Nanobody design against a cyanobacterial HNH endonuclease

The target is an HNH endonuclease from Cyanophyceae, possibly a single domain of it: MPMQRERYPDDWDAIALQIKTEAGWKCQECGRECRRSGETLSDFIDRVVTETPSQLLDEIIDKPARFILTVAHLNHIPEDCRRENLKALCSVCHCRYDLKAMARKKRLKREYHGQQRLFDLDN

The starting binder is a nanobody, numbered sequentially along its chain: QVQLQESGGGLVQPGGSLRLSCIASGRTSSIYILGWFRQVPGKERTFVSGIRWSDGSPYYVNSVKGRFTISRDRAKNTVYLQMNSLKPEDTAVYYCAAIVLYPLKLYWGQGTQVTVSS

Predicted complex (target, then binder):
Amino acid sequence: MPMQRERYPDDWDAIALQIKTEAGWKCQECGRECRRSGETLSDFIDRVVTETPSQLLDEIIDKPARFILTVAHLNHIPEDCRRENLKALCSVCHCRYDLKAMARKKRLKREYHGQQRLFDLDN
Amino acid sequence: QVQLQESGGGLVQPGGSLRLSCIASGRTSSIYILGWFRQVPGKERTFVSGIRWSDGSPYYVNSVKGRFTISRDRAKNTVYLQMNSLKPEDTAVYYCAAIVLYPLKLYWGQGTQVTVSS
């Protein structure tokens, strides 16, 4: 699905950069170091290599998208950019957070439609 | 492909010195960082020291700063690790490692044992 950029404020990129910077370019859920804005993968390796075990360095090399920091809207409403609604998450933790929300929404939909069928049976 | 061959490990007493060498061969023009990791049994390999090949900038983990010195001979594609003031906690298998570009990949040598014991 294409991103609905029109639902984001005009200054979203500046808001997101501020949230990521305040998080120290680390995921606020799992703590992993993430690439900074404009940082190439090699520059990122330069910055973290001294503190990165070999297994994590392999992951940086093989799956670099896992080390991109994003900003999640906790209530999933892009227009709601209050500070308490924004969290800096690596792509892995952000995806996991969204999948949990999608599963909850799908379950609630099934329960609602079940209730509707019960009401319809009285007719 | 890059091949890495280490040498220079051995047994020394605490406070002693060793010099490790690693020669890189093959497609060495793509080397970005050449250096050393170490591993103790039951733990993963951790960074020790390395050189960014483009400008010779050295990197050190904090625990070895002031005791270990990394250097290079660009003509021989060789990196050296001078290890001074060795401690028992420096005991490990030391692996030469190369981070190369295009594509980004990590290569390892076979390892050389360093043992610091009285």

All structures and effects described here are computational predictions, judged at the binding interface rather than measured.

The first variant puts methionine in place of the binder's CDR3 residue Leu101, a probable improvement. Both side chains only graze target Ser42, but binder Ile99 now packs against target Leu57, so the benefit may be indirect. This variant becomes the running best.

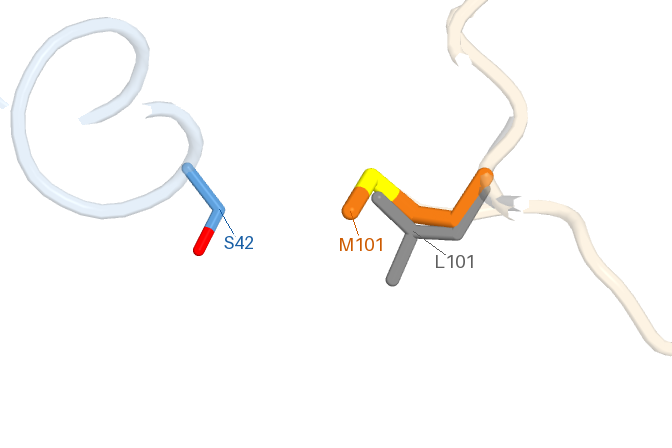
Methionine in place of Leu101 near Ser42, with the old side chain gray, the new one orange and target residues blue. The close-ups each come from a single predicted structure, whose polar contacts are dashed; some don't hold up in repeat predictions, and the text doesn't count them.

Swap in phenylalanine in place of Ile99, also in CDR3, and the nanobody ends up a weaker predicted binder. The ring reaches target Ile45 and Val49, but both this position and binder Leu106 lose their packing on target Leu57, apparently a poor trade. Ile99 stays.

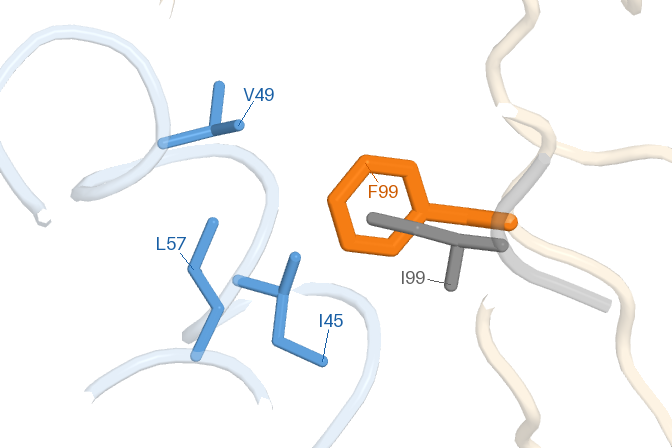
Phenylalanine in place of Ile99, with target Ile45, Val49 and Leu57.

With asparagine in place of Met101, arginine in place of Leu104 and lysine in place of Leu106, the predicted hold on the target loosens sharply. No reliable pose emerges. Leu104 had covered target Leu41, Ile45 and Ile61, and Leu106 had covered Leu57. Charges probably suit this hydrophobic patch badly, though the mutations cannot be separated. None is kept.

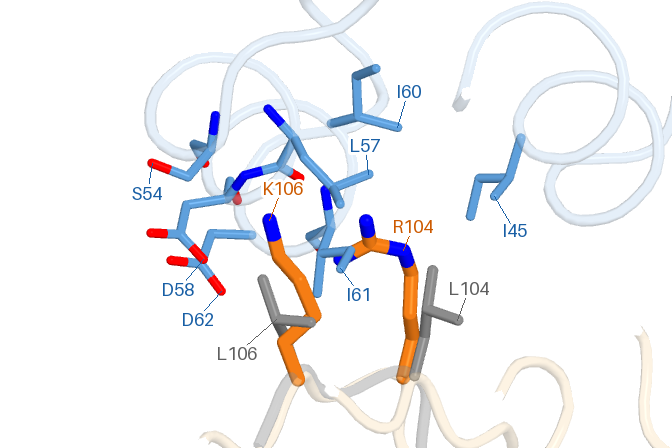
Arginine and lysine in place of Leu104 and Leu106, overlaid on the earlier pose near target Ile45, Leu57 and Ile61.

Serine in place of CDR1 residue Tyr32 is a probable severe impairment. Tyrosine packs against target Ser42 and Asp46 and hydrogen-bonds to Asp46 and the Ser42 backbone. Serine is likely too short to cover that surface, and the pose becomes uncertain. Tyr32 remains.

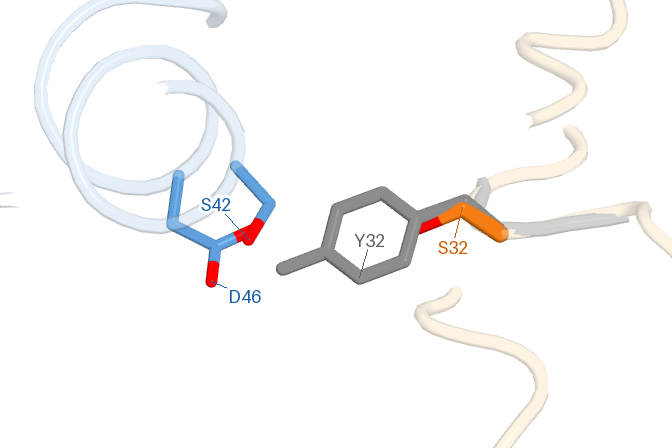
Serine in place of Tyr32, overlaid on the earlier pose beside target Ser42 and Asp46.

Swap in lysine in place of Tyr32, threonine in place of Ile33 and tyrosine in place of Leu106, and the predicted result is a much weaker binder, with no dependable pose. Ile33 only brushed target Ile45 and Asp46, so the other two positions, which had firmer contacts, are likelier causes. The variant is dropped.

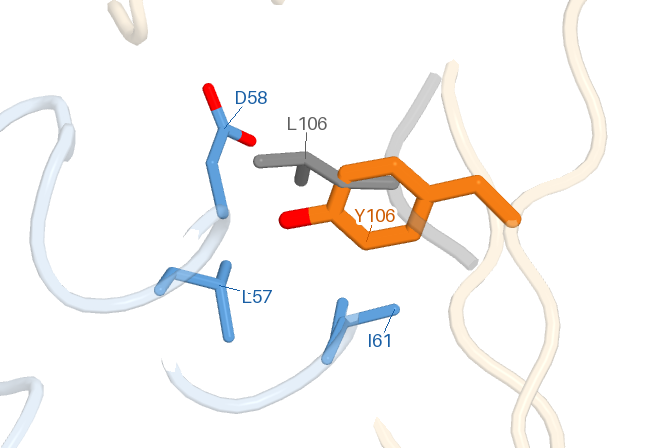
Tyrosine in place of Leu106, with target Leu57, Asp58 and Ile61.

With phenylalanine alone in place of Leu106, the modelled hold loosens greatly and the binder cannot be placed with confidence. Hydrophobicity alone seems insufficient here: a rigid ring may not fit against target Leu57 as branched leucine does. Leu106 stays.

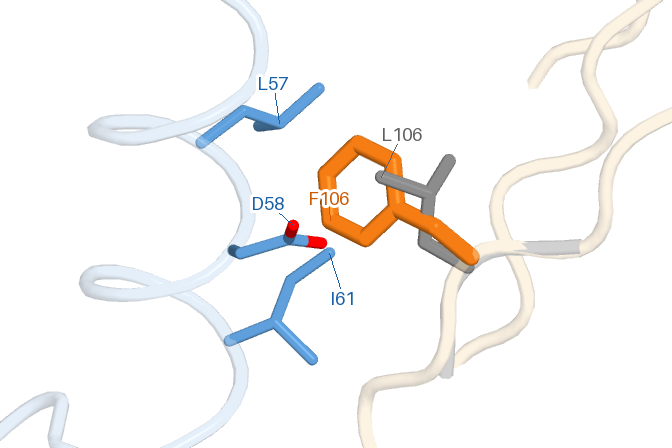
Phenylalanine in place of Leu106, overlaid on the earlier pose near target Leu57, Asp58 and Ile61.

Proline in place of Tyr32, leucine in place of Ile33 and leucine in place of CDR2 residue Tyr59 together make a probable large impairment. Leu33 packs on target Val49, but Pro32 and Leu59 make only glancing contact, and binder Ile99 leaves target Leu57. Both tyrosines' hydrogen bonds to target Asp46 disappear, plausibly leaving that acid short of partners. The running best stands.

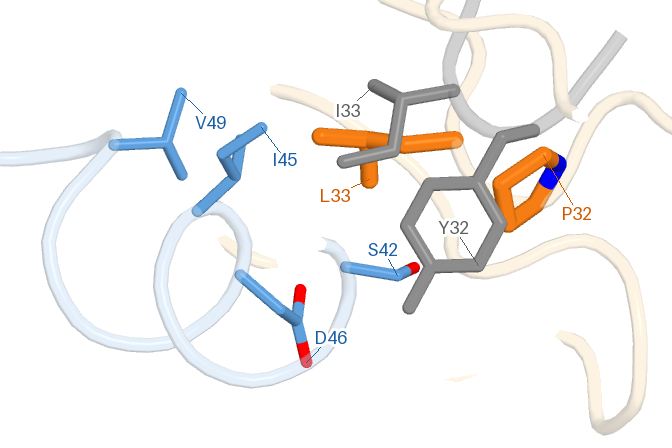
Proline and leucine in place of Tyr32 and Ile33, with target Ser42, Ile45, Asp46 and Val49.

Swap in glutamine in place of Tyr32, tyrosine in place of Ile99 and arginine in place of Leu106, and the nanobody is predicted to bind much like the running best, though in a shifted pose. Gln32 hydrogen-bonds to target Ser42 and Asp46 and packs on Ser42 and Ile45. Tyr99 spreads over target Ser54, Leu57, Asp58 and Ile61, and hydrogen-bonds to Asp58, with which Arg106 forms a salt bridge. Binder Ile33 and Phe47 gain contacts while framework residues Phe37 and Glu44 lose some. Gains and losses seem to cancel, and nothing is carried forward.

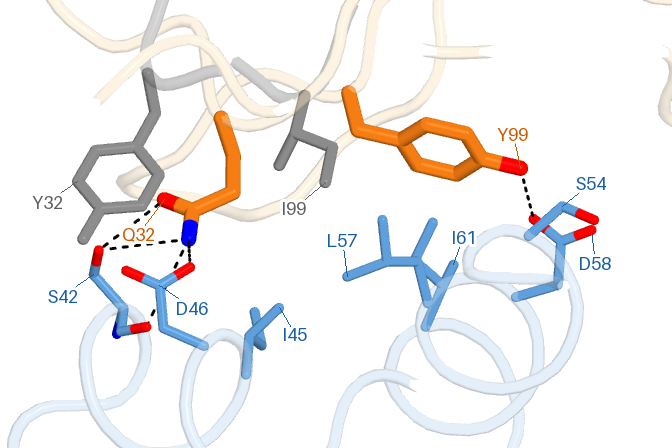
Glutamine and tyrosine in place of Tyr32 and Ile99, with target residues including Ser42, Asp46, Leu57 and Asp58.

With asparagine in place of Tyr32, the predicted hold loosens. The amide hydrogen-bonds to target Ser42 and Asp46 without the ring's packing. Binder Ile33 and Met101 pack closer, but Tyr59 loses its bond to target Asp46 and Ile99 leaves target Leu57. Hydrogen bonds alone appear not to replace the ring, so asparagine is not adopted.

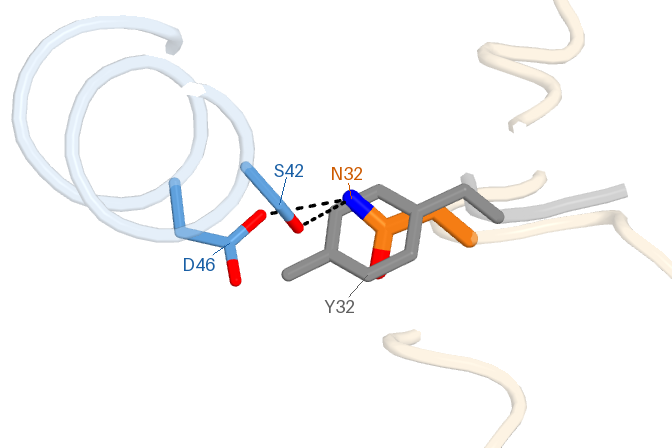
Asparagine in place of Tyr32, with target Ser42 and Asp46.

Phenylalanine in place of Tyr32 is a probable improvement. The hydrogen bonds go, as does binder Phe37's contact with target Ser54, but the ring still packs on target Ser42 and Asp46 and adds Ile45. Taken with serine and asparagine, this suggests that packing matters more here than hydrogen bonding. Phe32 joins Met101 in the running best.

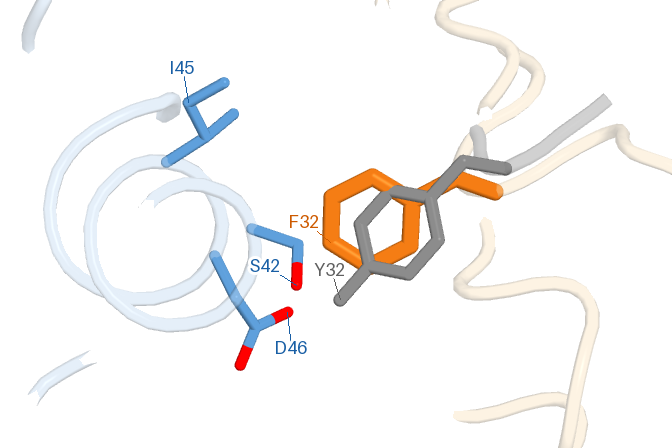
Phenylalanine in place of Tyr32, with target Ser42, Ile45 and Asp46.

Swap in arginine in place of Ile33, leucine in place of Tyr59 and tyrosine in place of Met101, and the expected result is a far weaker binder. Arg33 hydrogen-bonds to target Ser42 and forms a salt bridge with Asp46, while binder Arg52 gains one with target Asp43. However, Leu59 cannot hydrogen-bond to Asp46, Tyr101 finds no steady contact, and binder Phe32 comes off target Ile45 and Asp46. The new salt bridges apparently cannot offset these losses, and the variant is set aside.

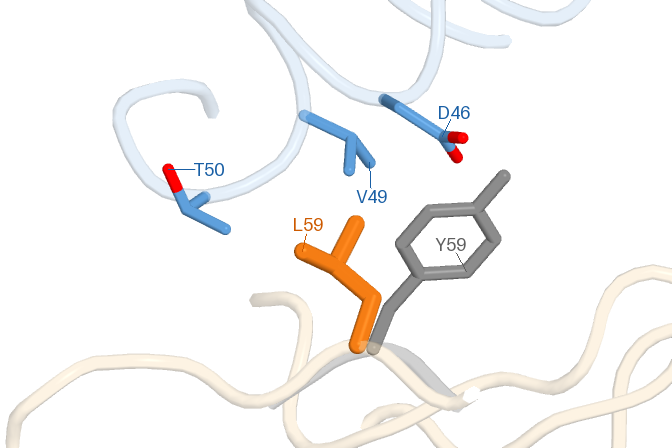
Leucine in place of Tyr59 near target Asp46, Val49 and Thr50, with the old binder overlaid on the new pose.

With leucine in place of Phe32, tyrosine in place of Met101 and glutamine in place of CDR3 residue Lys105, the computed hold loosens considerably. Leu32 keeps target Ser42 but loses Ile45 and Asp46. Tyr101 packs on Ser42, and position 105 still just skims target Ile61. Losing the ring at 32 is a plausible but unisolated cause. None is retained.

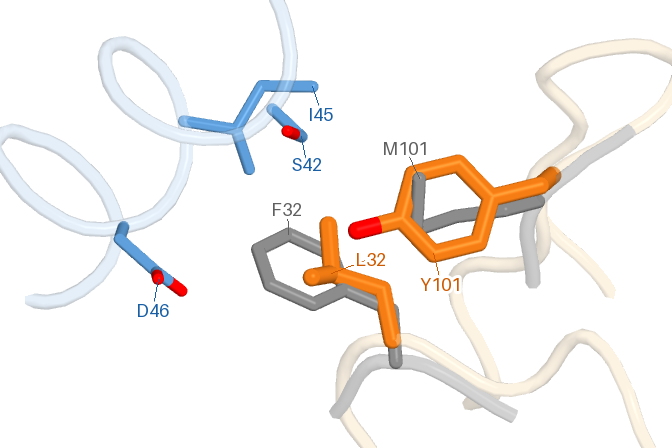
Leucine and tyrosine in place of Phe32 and Met101, with target Ser42, Ile45 and Asp46.

Arginine alone in place of Leu106 is a probable major impairment, leaving no trustworthy pose. Arginine was tolerated earlier alongside Gln32 and Tyr99, perhaps because Tyr99 took over the packing on target Leu57 in that shifted pose. Leu106 is kept.

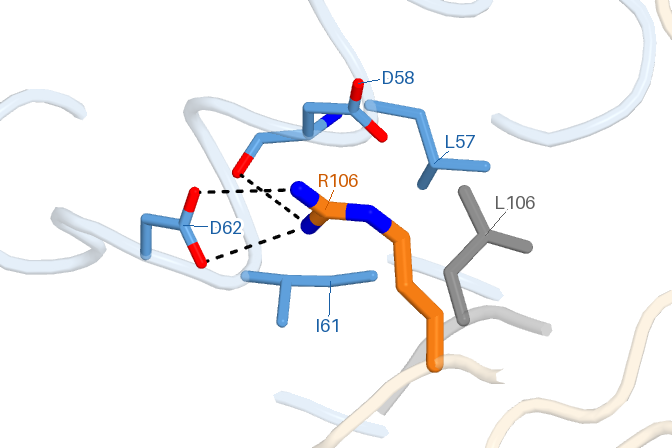
Arginine in place of Leu106, with target Leu57, Asp58, Ile61 and Asp62.

Swap in lysine in place of CDR2 residue Arg52, arginine in place of Tyr59 and leucine in place of Met101, and the nanobody ends up a stronger predicted binder. Lys52 preserves the salt bridge to target Asp46, and Arg59 supplies a second, replacing tyrosine's hydrogen bond and its packing on target Thr50. Leu101, the starting residue, again grazes target Ser42. Binder Ile33 now packs on Asp46, while Phe32 and Ile99 leave target Ile45 and Leu57 respectively. Two positive charges around the acid may explain the gain, but no mutation earns sole credit. All three enter the running best.

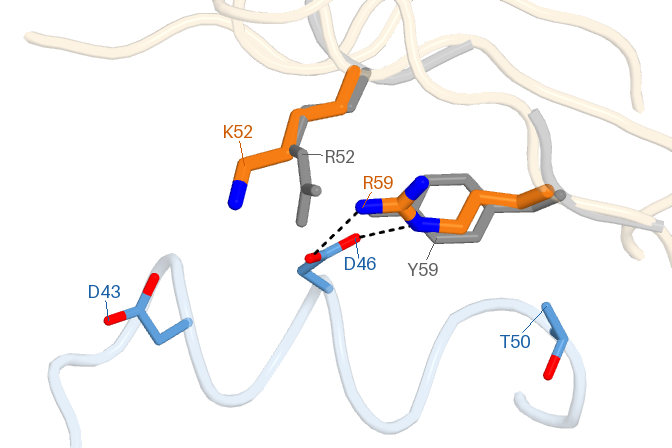
Lysine and arginine in place of Arg52 and Tyr59, with target Asp43, Asp46 and Thr50.

With tyrosine in place of each of Phe32, Arg59 and Leu106, the predicted hold loosens drastically and the pose is unresolved. The first two restore starting residues that supported a pose before, so suspicion falls on another ring at 106, facing target Leu57. The running best is unchanged.

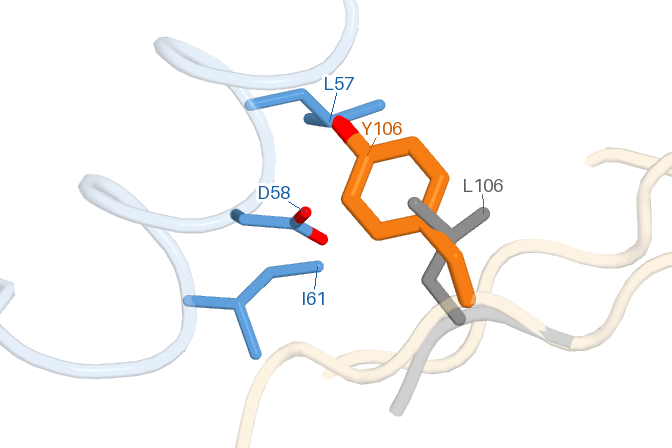
Tyrosine in place of Leu106, overlaid on the earlier pose near target Leu57, Asp58 and Ile61.

Tyrosine in place of Lys105 is a probable wash. Either side chain makes only faint contact with target Ile61, suggesting that this position contributes little. Lys105 stays.

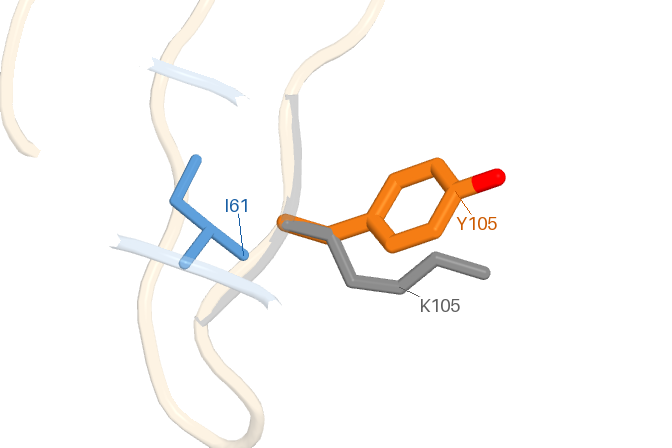
Tyrosine in place of Lys105, with target Ile61.

Swap in tryptophan in place of Phe32, isoleucine in place of Leu101 and arginine in place of Leu106, and the model gives a much weaker binder with no reliable pose. Arg106 alone had the same effect, so this says little about the larger ring against target Ser42 and Asp46, or about Ile101. The variant is discarded.

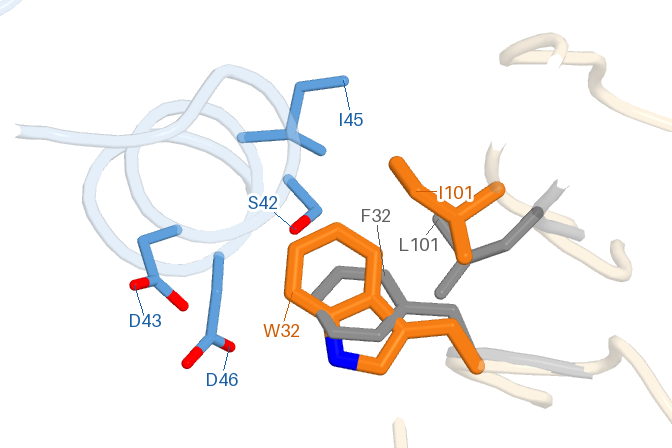
Tryptophan and isoleucine in place of Phe32 and Leu101, overlaid on the earlier pose near target Ser42, Asp43, Ile45 and Asp46.

With isoleucine in place of Arg59 and tyrosine in place of both Leu101 and Leu104, the predicted hold loosens. Ile59 gives up the salt bridge to target Asp46, and binder Phe32 and Ile33 stop packing on that acid. Tyr104 keeps target Leu41 and Ile45 but trades Ile61 for Ser42, which Tyr101 only brushes. Losses at either Asp46 or Ile61 could be responsible, and none of these mutations is kept.

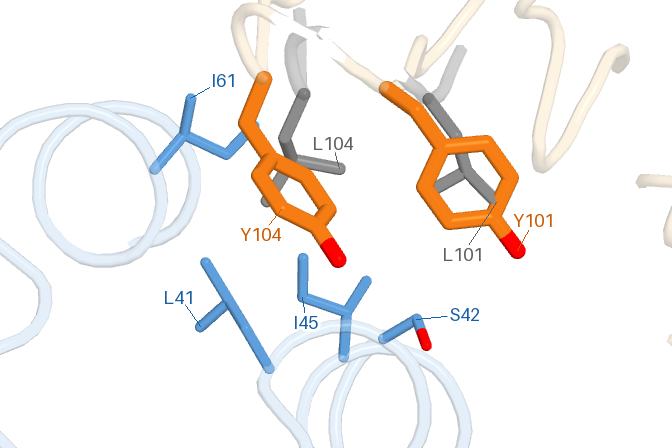
Tyrosine in place of Leu101 and Leu104, with target Leu41, Ser42, Ile45 and Ile61.

The best design overall carries Phe32, Lys52 and Arg59, with position 101 back at leucine. It has a confidently modelled interface and is predicted to bind far better than the start: QVQLQESGGGLVQPGGSLRLSCIASGRTSSIFILGWFRQVPGKERTFVSGIKWSDGSPRYVNSVKGRFTISRDRAKNTVYLQMNSLKPEDTAVYYCAAIVLYPLKLYWGQGTQVTVSS

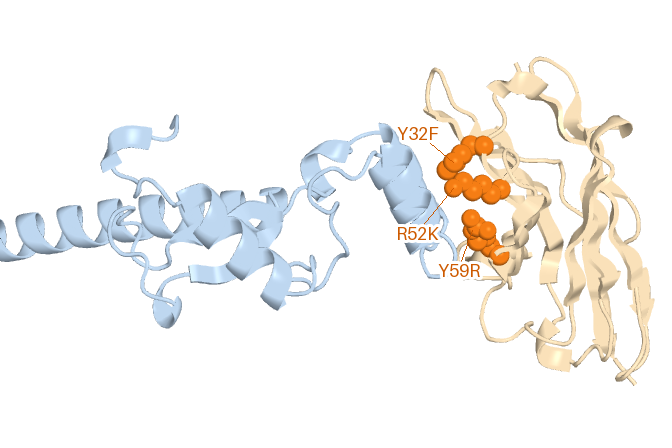
The final complex, with the target pale blue, the binder pale orange and side chains that differ from the start as orange spheres.

Against this target, the predictions favor phenylalanine at binder position 32, packed on target Ser42 and Asp46, and positive side chains at 52 and 59, both paired with Asp46. They favor leucine at 104 and 106 over the hydrophobic patch of target Leu41, Ile45, Leu57 and Ile61. The unmutated framework residues Phe37, Glu44, Arg45, Phe47 and Trp108 complete the interface along target Val49 to Leu57, while binder positions 101 and 105 are peripheral. The predictions weigh against small polar residues at 32, phenylalanine at 99, and rings or charges at 106, where arginine is tolerated only with accompanying mutations and a shifted pose.